# An antibody Fv against a helix and loop of DnaK

The binder covered a helix and the adjoining loop of a Bacillaceae protein annotated as the molecular chaperone DnaK, possibly one domain of it. This surface mixed aromatic and aliphatic side chains with polar groups and exposed backbone.

Target: MRSNEIFYIKQELELIKNELLHRLFSEPISSTDIEQHHSIFEETNKHHILVEDMQNDLYDIEIALQKIDHGLFGYCEVTGQAIPIEKLKVLPTGRTLEDFSFVRNHY

Starting Fv: VH: EVQLVQSGAEVKKPGESLKISCKGSGYTFTSIFIGWVRQMPGKGLEWMGMINPEDSNTRYSPSFQGQVTISADKSITTAYLQWSSLKASDTAMYYCARVTYSGGHPTLDPWGQGTLVTVSS VL: DIVMTQTPLSSPVTLGQPASISCRSSQSLLFGYGNNQLSWLQQRPGQPPRLLIYKASSRASGVPDRFSGSGAGTDFTLKISRVEAEDVGVYYCMQSLDPPYTFGGGTKVEIK

The predicted pose of the binder on its target:
């Protein structure tokens, strides 16, 4: 895997990380939403799910960044096979070859 | 299964050069990240550094930066540890190990059998 | 560099009795939620080290279930529930959270 391509992937991951961190610290649920009883319950539940999704994405990004820092990025954790760079450009947080099995046959 | 086979024991004098090897093999083998670990006589383990043999990207422990050269030949899945001028304090057992990111963090598995290097006047 | 401190230096045990080995790190090894980046290695006399435990508590393939790891953050323990003759050797903890990877000083398990 070429080091210049890993550098660009790292930069993209860091930008996404910073964006996620910003959203996590700036999206509290306001108590003034209590006026809309049913909507507040559903919004609070949707907000919790969204925060959990962002925290999971952040963890995956931090794993990918750790691999880059250690010099271990770009390989399947199960087989040890190199993951093609074109797949990593699409999903830089992918950990196994199976994580990229979303390619469908075209009609 | 991945196996690591190291070159044989060495007896050297101070000031001599040395290059020892670690060859990986296995049917599911694609690439091997190789780490080097020193064990001085009667002492514990010290991580020296590692290499990705595919692109020769290398990381050294600060304690070993400039003391040794880690290199690889990906065509034969072999990593090397090299001294330009051995010192008596380089007397130790040297292990190679596969560095893998299993379970969400780096681990060392499997290990080579070790290469004993003895440096004496 | 993360300093790893092991105790005891030597653990003489009677066959069939438990052994417990402690490892402390100079900073937390926790990465995210539940990912303590701590390994345990076994080095039998005259042999290379062997991975026993990764992620603080997960046994590597082929490791008997009498070996268990526990702990989090800065304090970790390896336990052998019933020591067998083949368990004689030196045990090392290793952190891989931050390069350079570092090892504890080792604990020698021996039969008394």
């Amino acid at each position: 895997m070429r080091s210049n391509e890993i550098f660009y992937i790292k930069q993209e991951l860091e930008l996404i990380k910073n964006e996620l961190l910003h959203r996590l610290f700036s999206e509290p649920i306001s108590s003034t939403d209590i006026e809309q009883h049913h909507s507040i319950f559903e919004e609070t539940n949707k907000h919790h799910i969204l925060v959990e999704d962002m925290q999971n994405d952040l963890y995956d990004i931090e794993i990918a960044l750790q691999k880059i820092d250690h010099g271990l990025f770009g390989y399947c954790e199960v087989t040890g096979q190199a993951i093609p760079i074109e797949k990593l450009k699409v999903l830089p947080t992918g950990r196994t070859l199976e994580d990229f099995s979303f390619v469908r046959n075209h009609y | 299964e991945v196996q690591l086979v190291q070159s044989g024991a060495e007896v050297k004098k101070p000031g001599e050069s040395l290059k020892i090897s670690c060859k990986g093999s296995g049917y599911t083998f694609t690439s091997i990240f190789i780490g080097w670990v020193r064990q001085m006589p009667g002492k514990g383990l010290e991580w020296m550094g590692m290499i990705n043999p595919e692109d020769s990207n290398t990381r050294y422990s600060p304690s070993f930066q400039g003391q040794v050269t880690i290199s690889a030949d990906k065509s034969i899945t072999t990593a090397y540890l090299q001294w330009s001028s051995l010192k008596a304090s380089d007397t130790a057992m040297y292990y190679c190990a596969r560095v893998t990111y299993s379970g969400g963090h780096p681990t060392l598995d499997p290990w080579g059998q070790g290469t004993l290097v003895t440096v004496s006047s | 560099d993360i300093v790893m401190t092991q105790t005891p230096l030597s653990s003489p045990v009677t066959l069939g009795q438990p052994a417990s080995i402690s490892c402390r790190s100079s900073q937390s090894l926790l990465f995210g939620y539940g990912n303590n980046q701590l390994s345990w290695l076994q080095q039998r006399p005259g042999q290379p080290p062997r991975l026993l435990i990764y992620k603080a508590s997960s046994r590597a393939s082929g490791v008997p279930d009498r070996f268990s790891g526990s702990g989090a953050g800065t304090d970790f323990t390896l336990k052998i529930s019933r020591v067998e003759a083949e368990d004689v050797g030196v045990y090392y903890c290793m952190q891989s959270l931050d390069p350079p990877y570092t090892f504890g000083g080792g604990t020698k398990v021996e039969i008394k």

The helix presented Y59, I63, Q66 and H70, and the loop L72, Y75, E77 and G80. Binder residues carry H: or L: for the heavy or light chain, while target residues have no prefix. Numbering is sequential along each chain. All structures and outcomes here were computed, and none was tested experimentally.

## S to L at position H:31

H:S31 hydrogen-bonded to the backbone of G80. Its replacement was predicted to impair binding relative to the starting design. No reliable pose emerged, but a leucine side chain cannot form hydrogen bonds, which may explain the loss.

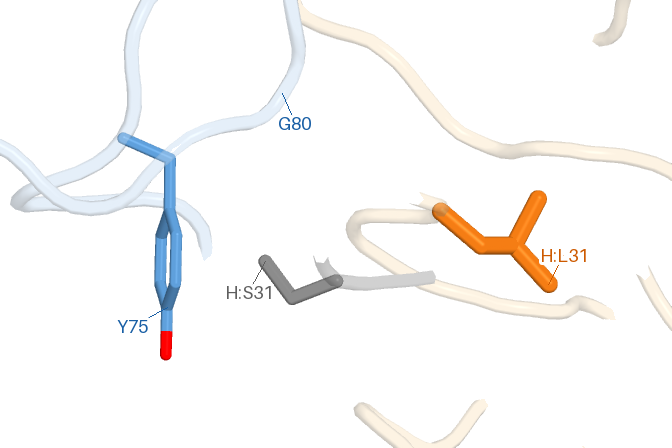
S to L at H:31 near Y75 and G80, with the old side chain gray, the new one orange and target residues blue. Only one of the repeated predictions is pictured each time, with dashes for its possible hydrogen bonds; the text goes by what most predictions agree on, which may be fewer bonds.

## M to V at position H:50 and S to D at position H:102

H:M50 lay against H70 and L72, while H:S102 grazed E77. The pair was predicted to be tolerated but was not kept. Valine only brushed H70, and aspartate found no lasting partner. New contacts from H:F29 to T79 and G80 may have offset the losses.

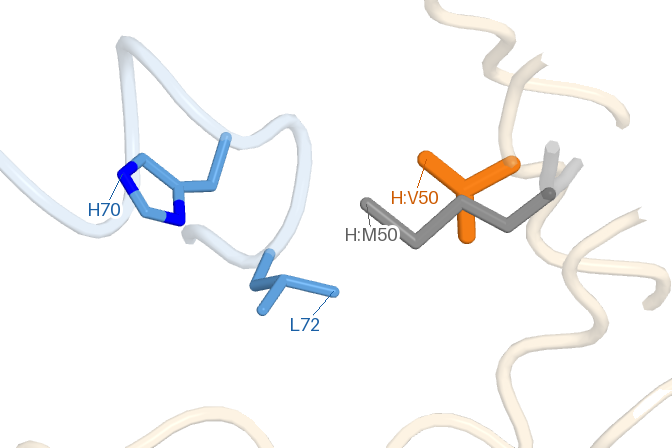
M to V at H:50, with H70 and L72.

## V to Y at position H:99

H:V99 rested on L72. With tyrosine there, the modelled interface deteriorated. The binder could not be placed reliably, so crowding by the larger ring is only a possible cause.

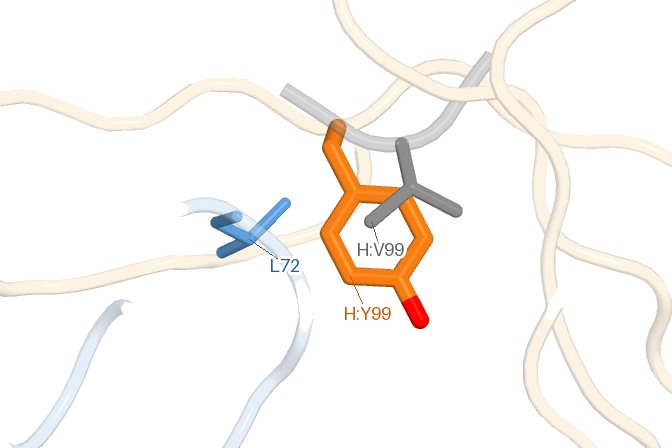
V to Y at H:99, with L72.

## Y to I at position H:101 and P to Y at position H:106

H:Y101 spanned I63, Q66, K67 and E77 and hydrogen-bonded to Q66, while H:P106 touched H70 and L72. The replacements were predicted to diminish binding greatly and left the pose uncertain. Losing one aromatic ring and inserting another could both have contributed.

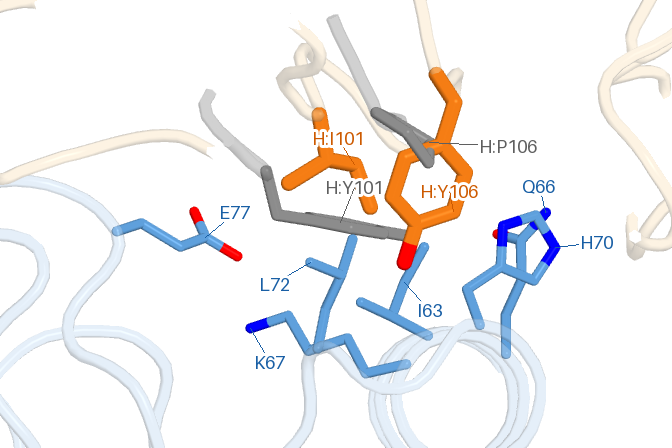
Y to I at H:101 and P to Y at H:106, with I63, Q66, K67, H70, L72 and E77.

## Y to Q at position H:101 and S to N at position L:96

This design replaced the same tyrosine along with L:S96, which skimmed H70. It was predicted to be damaging and gave no dependable pose. Both designs lacking H:Y101 fared poorly, suggesting that its ring mattered, although neither isolated it.

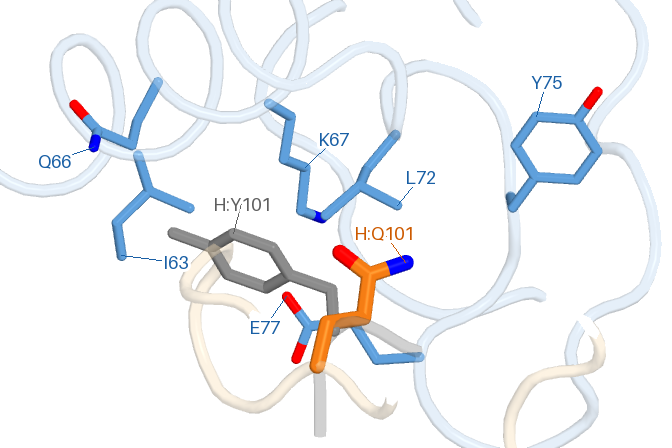
Y to Q at H:101, with I63, Q66, K67, L72, Y75 and E77.

## T to R at position H:100

H:T100 had no persistent target contact. Arginine was predicted to boost binding and was carried forward. It hydrogen-bonded to the backbone of E77, although some packing on Y59, H70 and G71 lapsed elsewhere. Its length probably brought a donor within reach, and its charge may have suited the acidic neighbourhood.

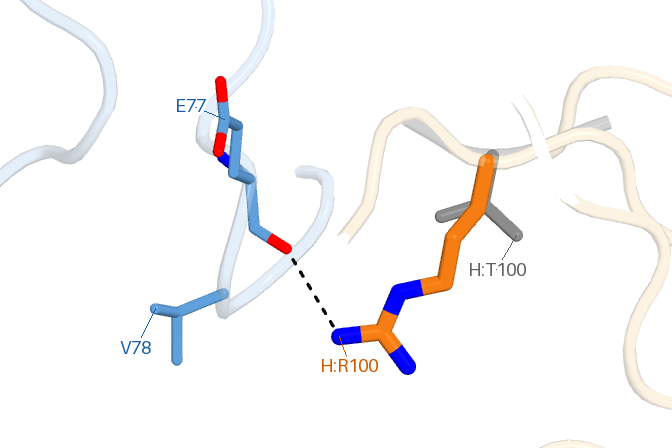
T to R at H:100, with E77 and V78.

## F to E at position H:29 and F to H at position H:33

H:F29 lacked a stable partner, whereas H:F33 leaned on L72 and Y75. The modelled interface improved, and both replacements joined the best design so far. Glutamate lay against Q81, while histidine preserved the ring contacts and hydrogen-bonded to the backbone of G71. A polar ring plausibly suited this loop, but either replacement could have produced the gain.

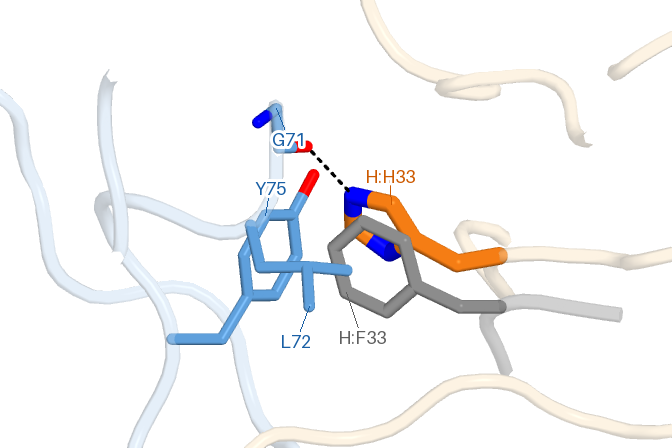
F to H at H:33, with G71, L72 and Y75.

## P to L at position L:99

L:P99 sat against H70. Leucine was predicted to be advantageous and was retained. It still touched H70, while H:R59 gained a hydrogen bond to the backbone of I68 and L:D98 no longer lay near the like-charged D69. Removing proline may have let the binder's loop relax and eased that repulsion.

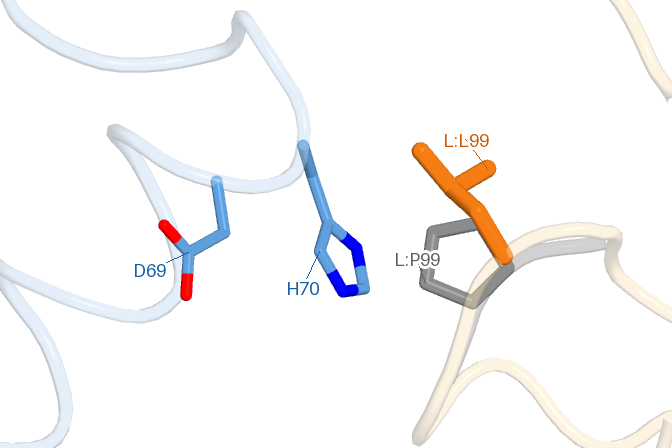
P to L at L:99, with D69 and H70.

## I to P at position H:32

H:I32 made no lasting target contact. Proline was predicted to be tolerated but was not adopted. It too stayed off the target, probably explaining the neutral result, although H:T30 gained contact with Y75.

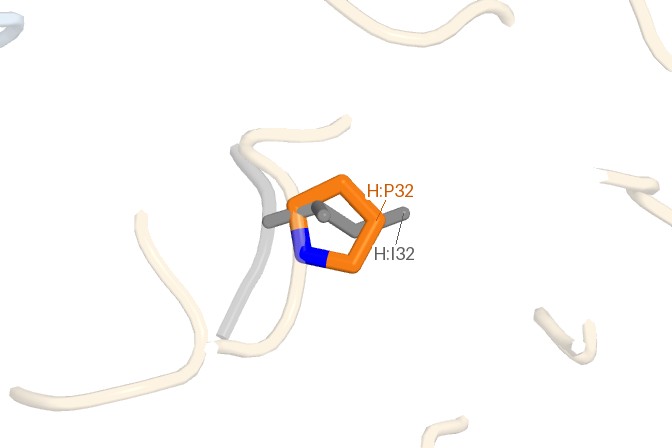
I to P at H:32, with no target residue close enough to draw.

## G to R at position L:34

L:G34 had no regular partner on the target. Predicted binding was essentially unchanged, and glycine stayed. Arginine found no partner either, suggesting that positive charge alone offered little here.

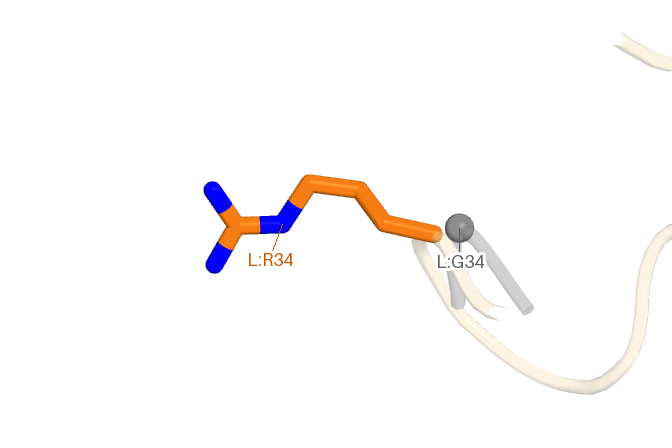
G to R at L:34, with no target residue in drawing range.

## F to N at position L:31

L:F31 covered Y59, E62, I63 and Q66. Its replacement was predicted to diminish binding. Asparagine held none of these contacts, and a new backbone hydrogen bond from L:S96 to Q66 did not compensate. The small amide probably could not cover the helix as the ring had.

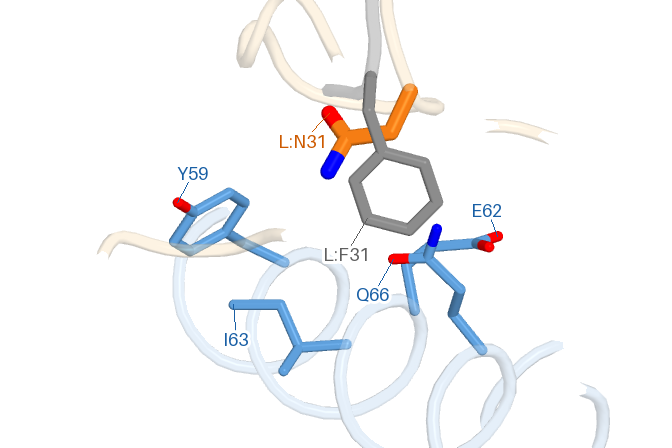
F to N at L:31, with Y59, E62, I63 and Q66.

## S to V at position L:96

L:S96 lightly touched Q66 and H70. Valine was predicted to be tolerated and was not kept. Its contacts were equally faint, so the side chain probably contributed little.

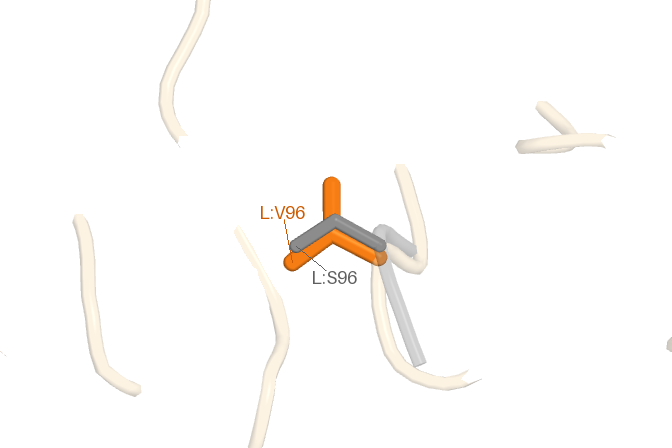
S to V at L:96, with no target residue near enough to show.

## D to E at position H:55

H:D55 grazed M1. The modelled interface held about level, and aspartate remained. Glutamate made no persistent contact, consistent with a peripheral position.

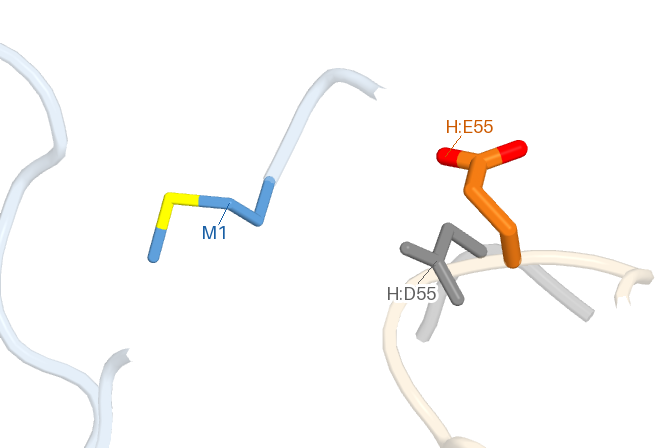
D to E at H:55, with M1.

## P to I at position H:106

In the best design so far, H:P106 rested on L72. Isoleucine was predicted to impair binding. It reached both H70 and L72, and the H:G103 backbone bonded to E77, but L:Y33 lost Q55 and Y59, and L:N35 its hydrogen bond to Y59. Proline may have maintained a loop shape that larger residues disturbed, which would also fit the earlier tyrosine design.

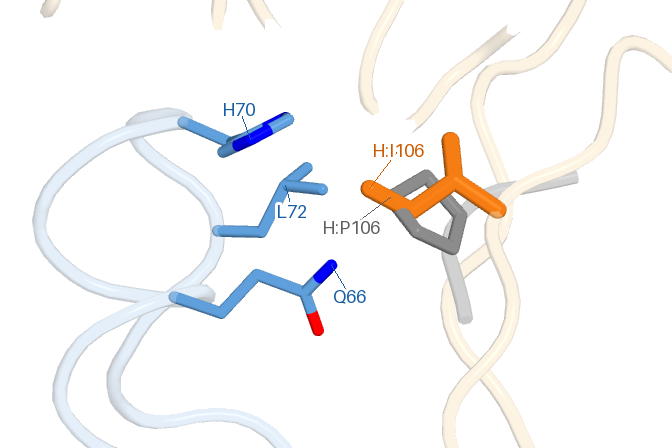
P to I at H:106, with Q66, H70 and L72.

## T to Q at position H:30

H:T30 lay against G80 and Q81. The replacement was predicted to be neutral and was set aside. Glutamine touched T79 instead, while the backbones of H:S31 and G80 hydrogen-bonded, apparently an even exchange.

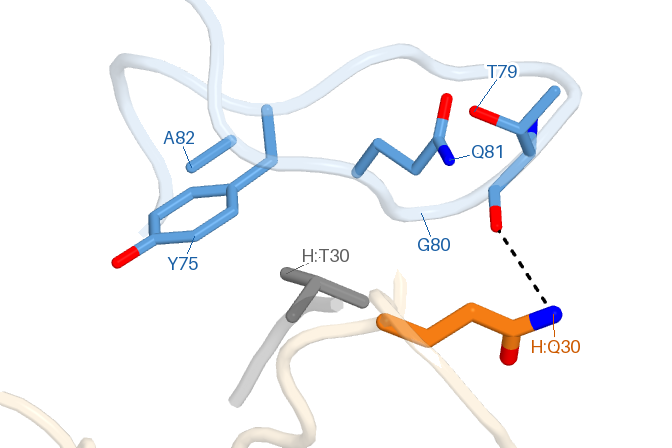
T to Q at H:30, with Y75, T79, G80, Q81 and A82.

## L to N at position L:97

L:L97 hydrogen-bonded through its backbone to Q66 and H70. Asparagine was predicted to be tolerated but was not retained. Only the Q66 bond persisted. The side chain probably mattered little because the backbone made the contacts.

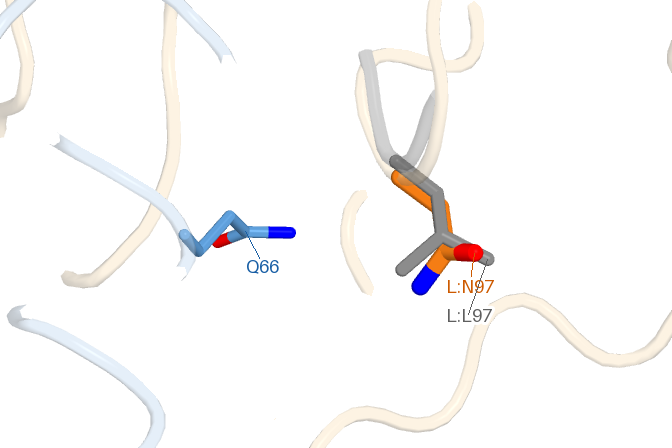
L to N at L:97, with Q66.

## R to K at position H:59

H:R59 hydrogen-bonded to the backbones of I68 and D69. Predicted binding scarcely changed, and arginine stayed. Lysine gave up those bonds and settled against H70, which may have compensated.

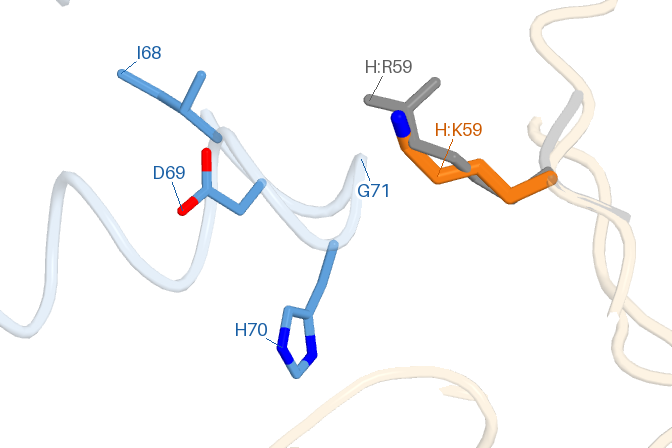
R to K at H:59, with I68, D69, H70 and G71.

## Y to I at position L:33

L:Y33 leaned on Q55 and Y59. The modelled interface fared about the same, and tyrosine was kept. Isoleucine made no stable contact, suggesting that this packing at the edge of the site was dispensable.

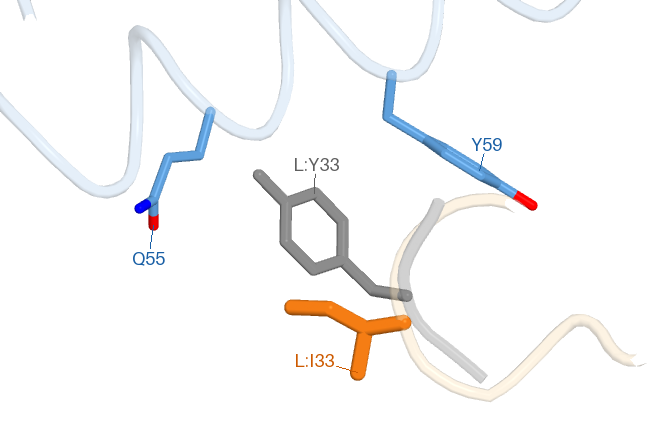
Y to I at L:33, with Q55 and Y59.

## The final design

The best design overall combined T to R at position H:100, F to E at position H:29, F to H at position H:33 and P to L at position L:99. Together they were predicted to improve binding greatly over the start, with a confidently modelled interface.

Final Fv: VH: EVQLVQSGAEVKKPGESLKISCKGSGYTETSIHIGWVRQMPGKGLEWMGMINPEDSNTRYSPSFQGQVTISADKSITTAYLQWSSLKASDTAMYYCARVRYSGGHPTLDPWGQGTLVTVSS VL: DIVMTQTPLSSPVTLGQPASISCRSSQSLLFGYGNNQLSWLQQRPGQPPRLLIYKASSRASGVPDRFSGSGAGTDFTLKISRVEAEDVGVYYCMQSLDLPYTFGGGTKVEIK

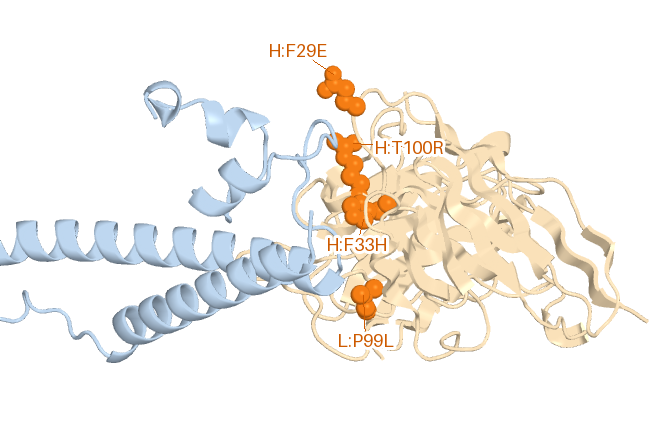
The final complex, with the target pale blue, the binder pale orange and side chains differing from the start as orange spheres.

## What this target wants from a binder

Along the helix, the predictions favoured broad aromatic side chains at L:31 and, less certainly, H:101, with L:N35 and L:Q37 hydrogen-bonding to Y59 and Q66 respectively. Around H70 and L72 they favoured leucine at L:99 beside L:Y101, and compact residues at H:99 and H:106.

Along the loop, they favoured hydrogen-bond donors able to reach exposed backbone. H:R100 finally engaged both E77 and V78, and H:H33, introduced only alongside H:E29, engaged G71.

The predictions argued against removing the central aromatic rings, enlarging H:99 or H:106, or placing leucine at H:31. Replacements that stayed clear of the target brought no predicted benefit.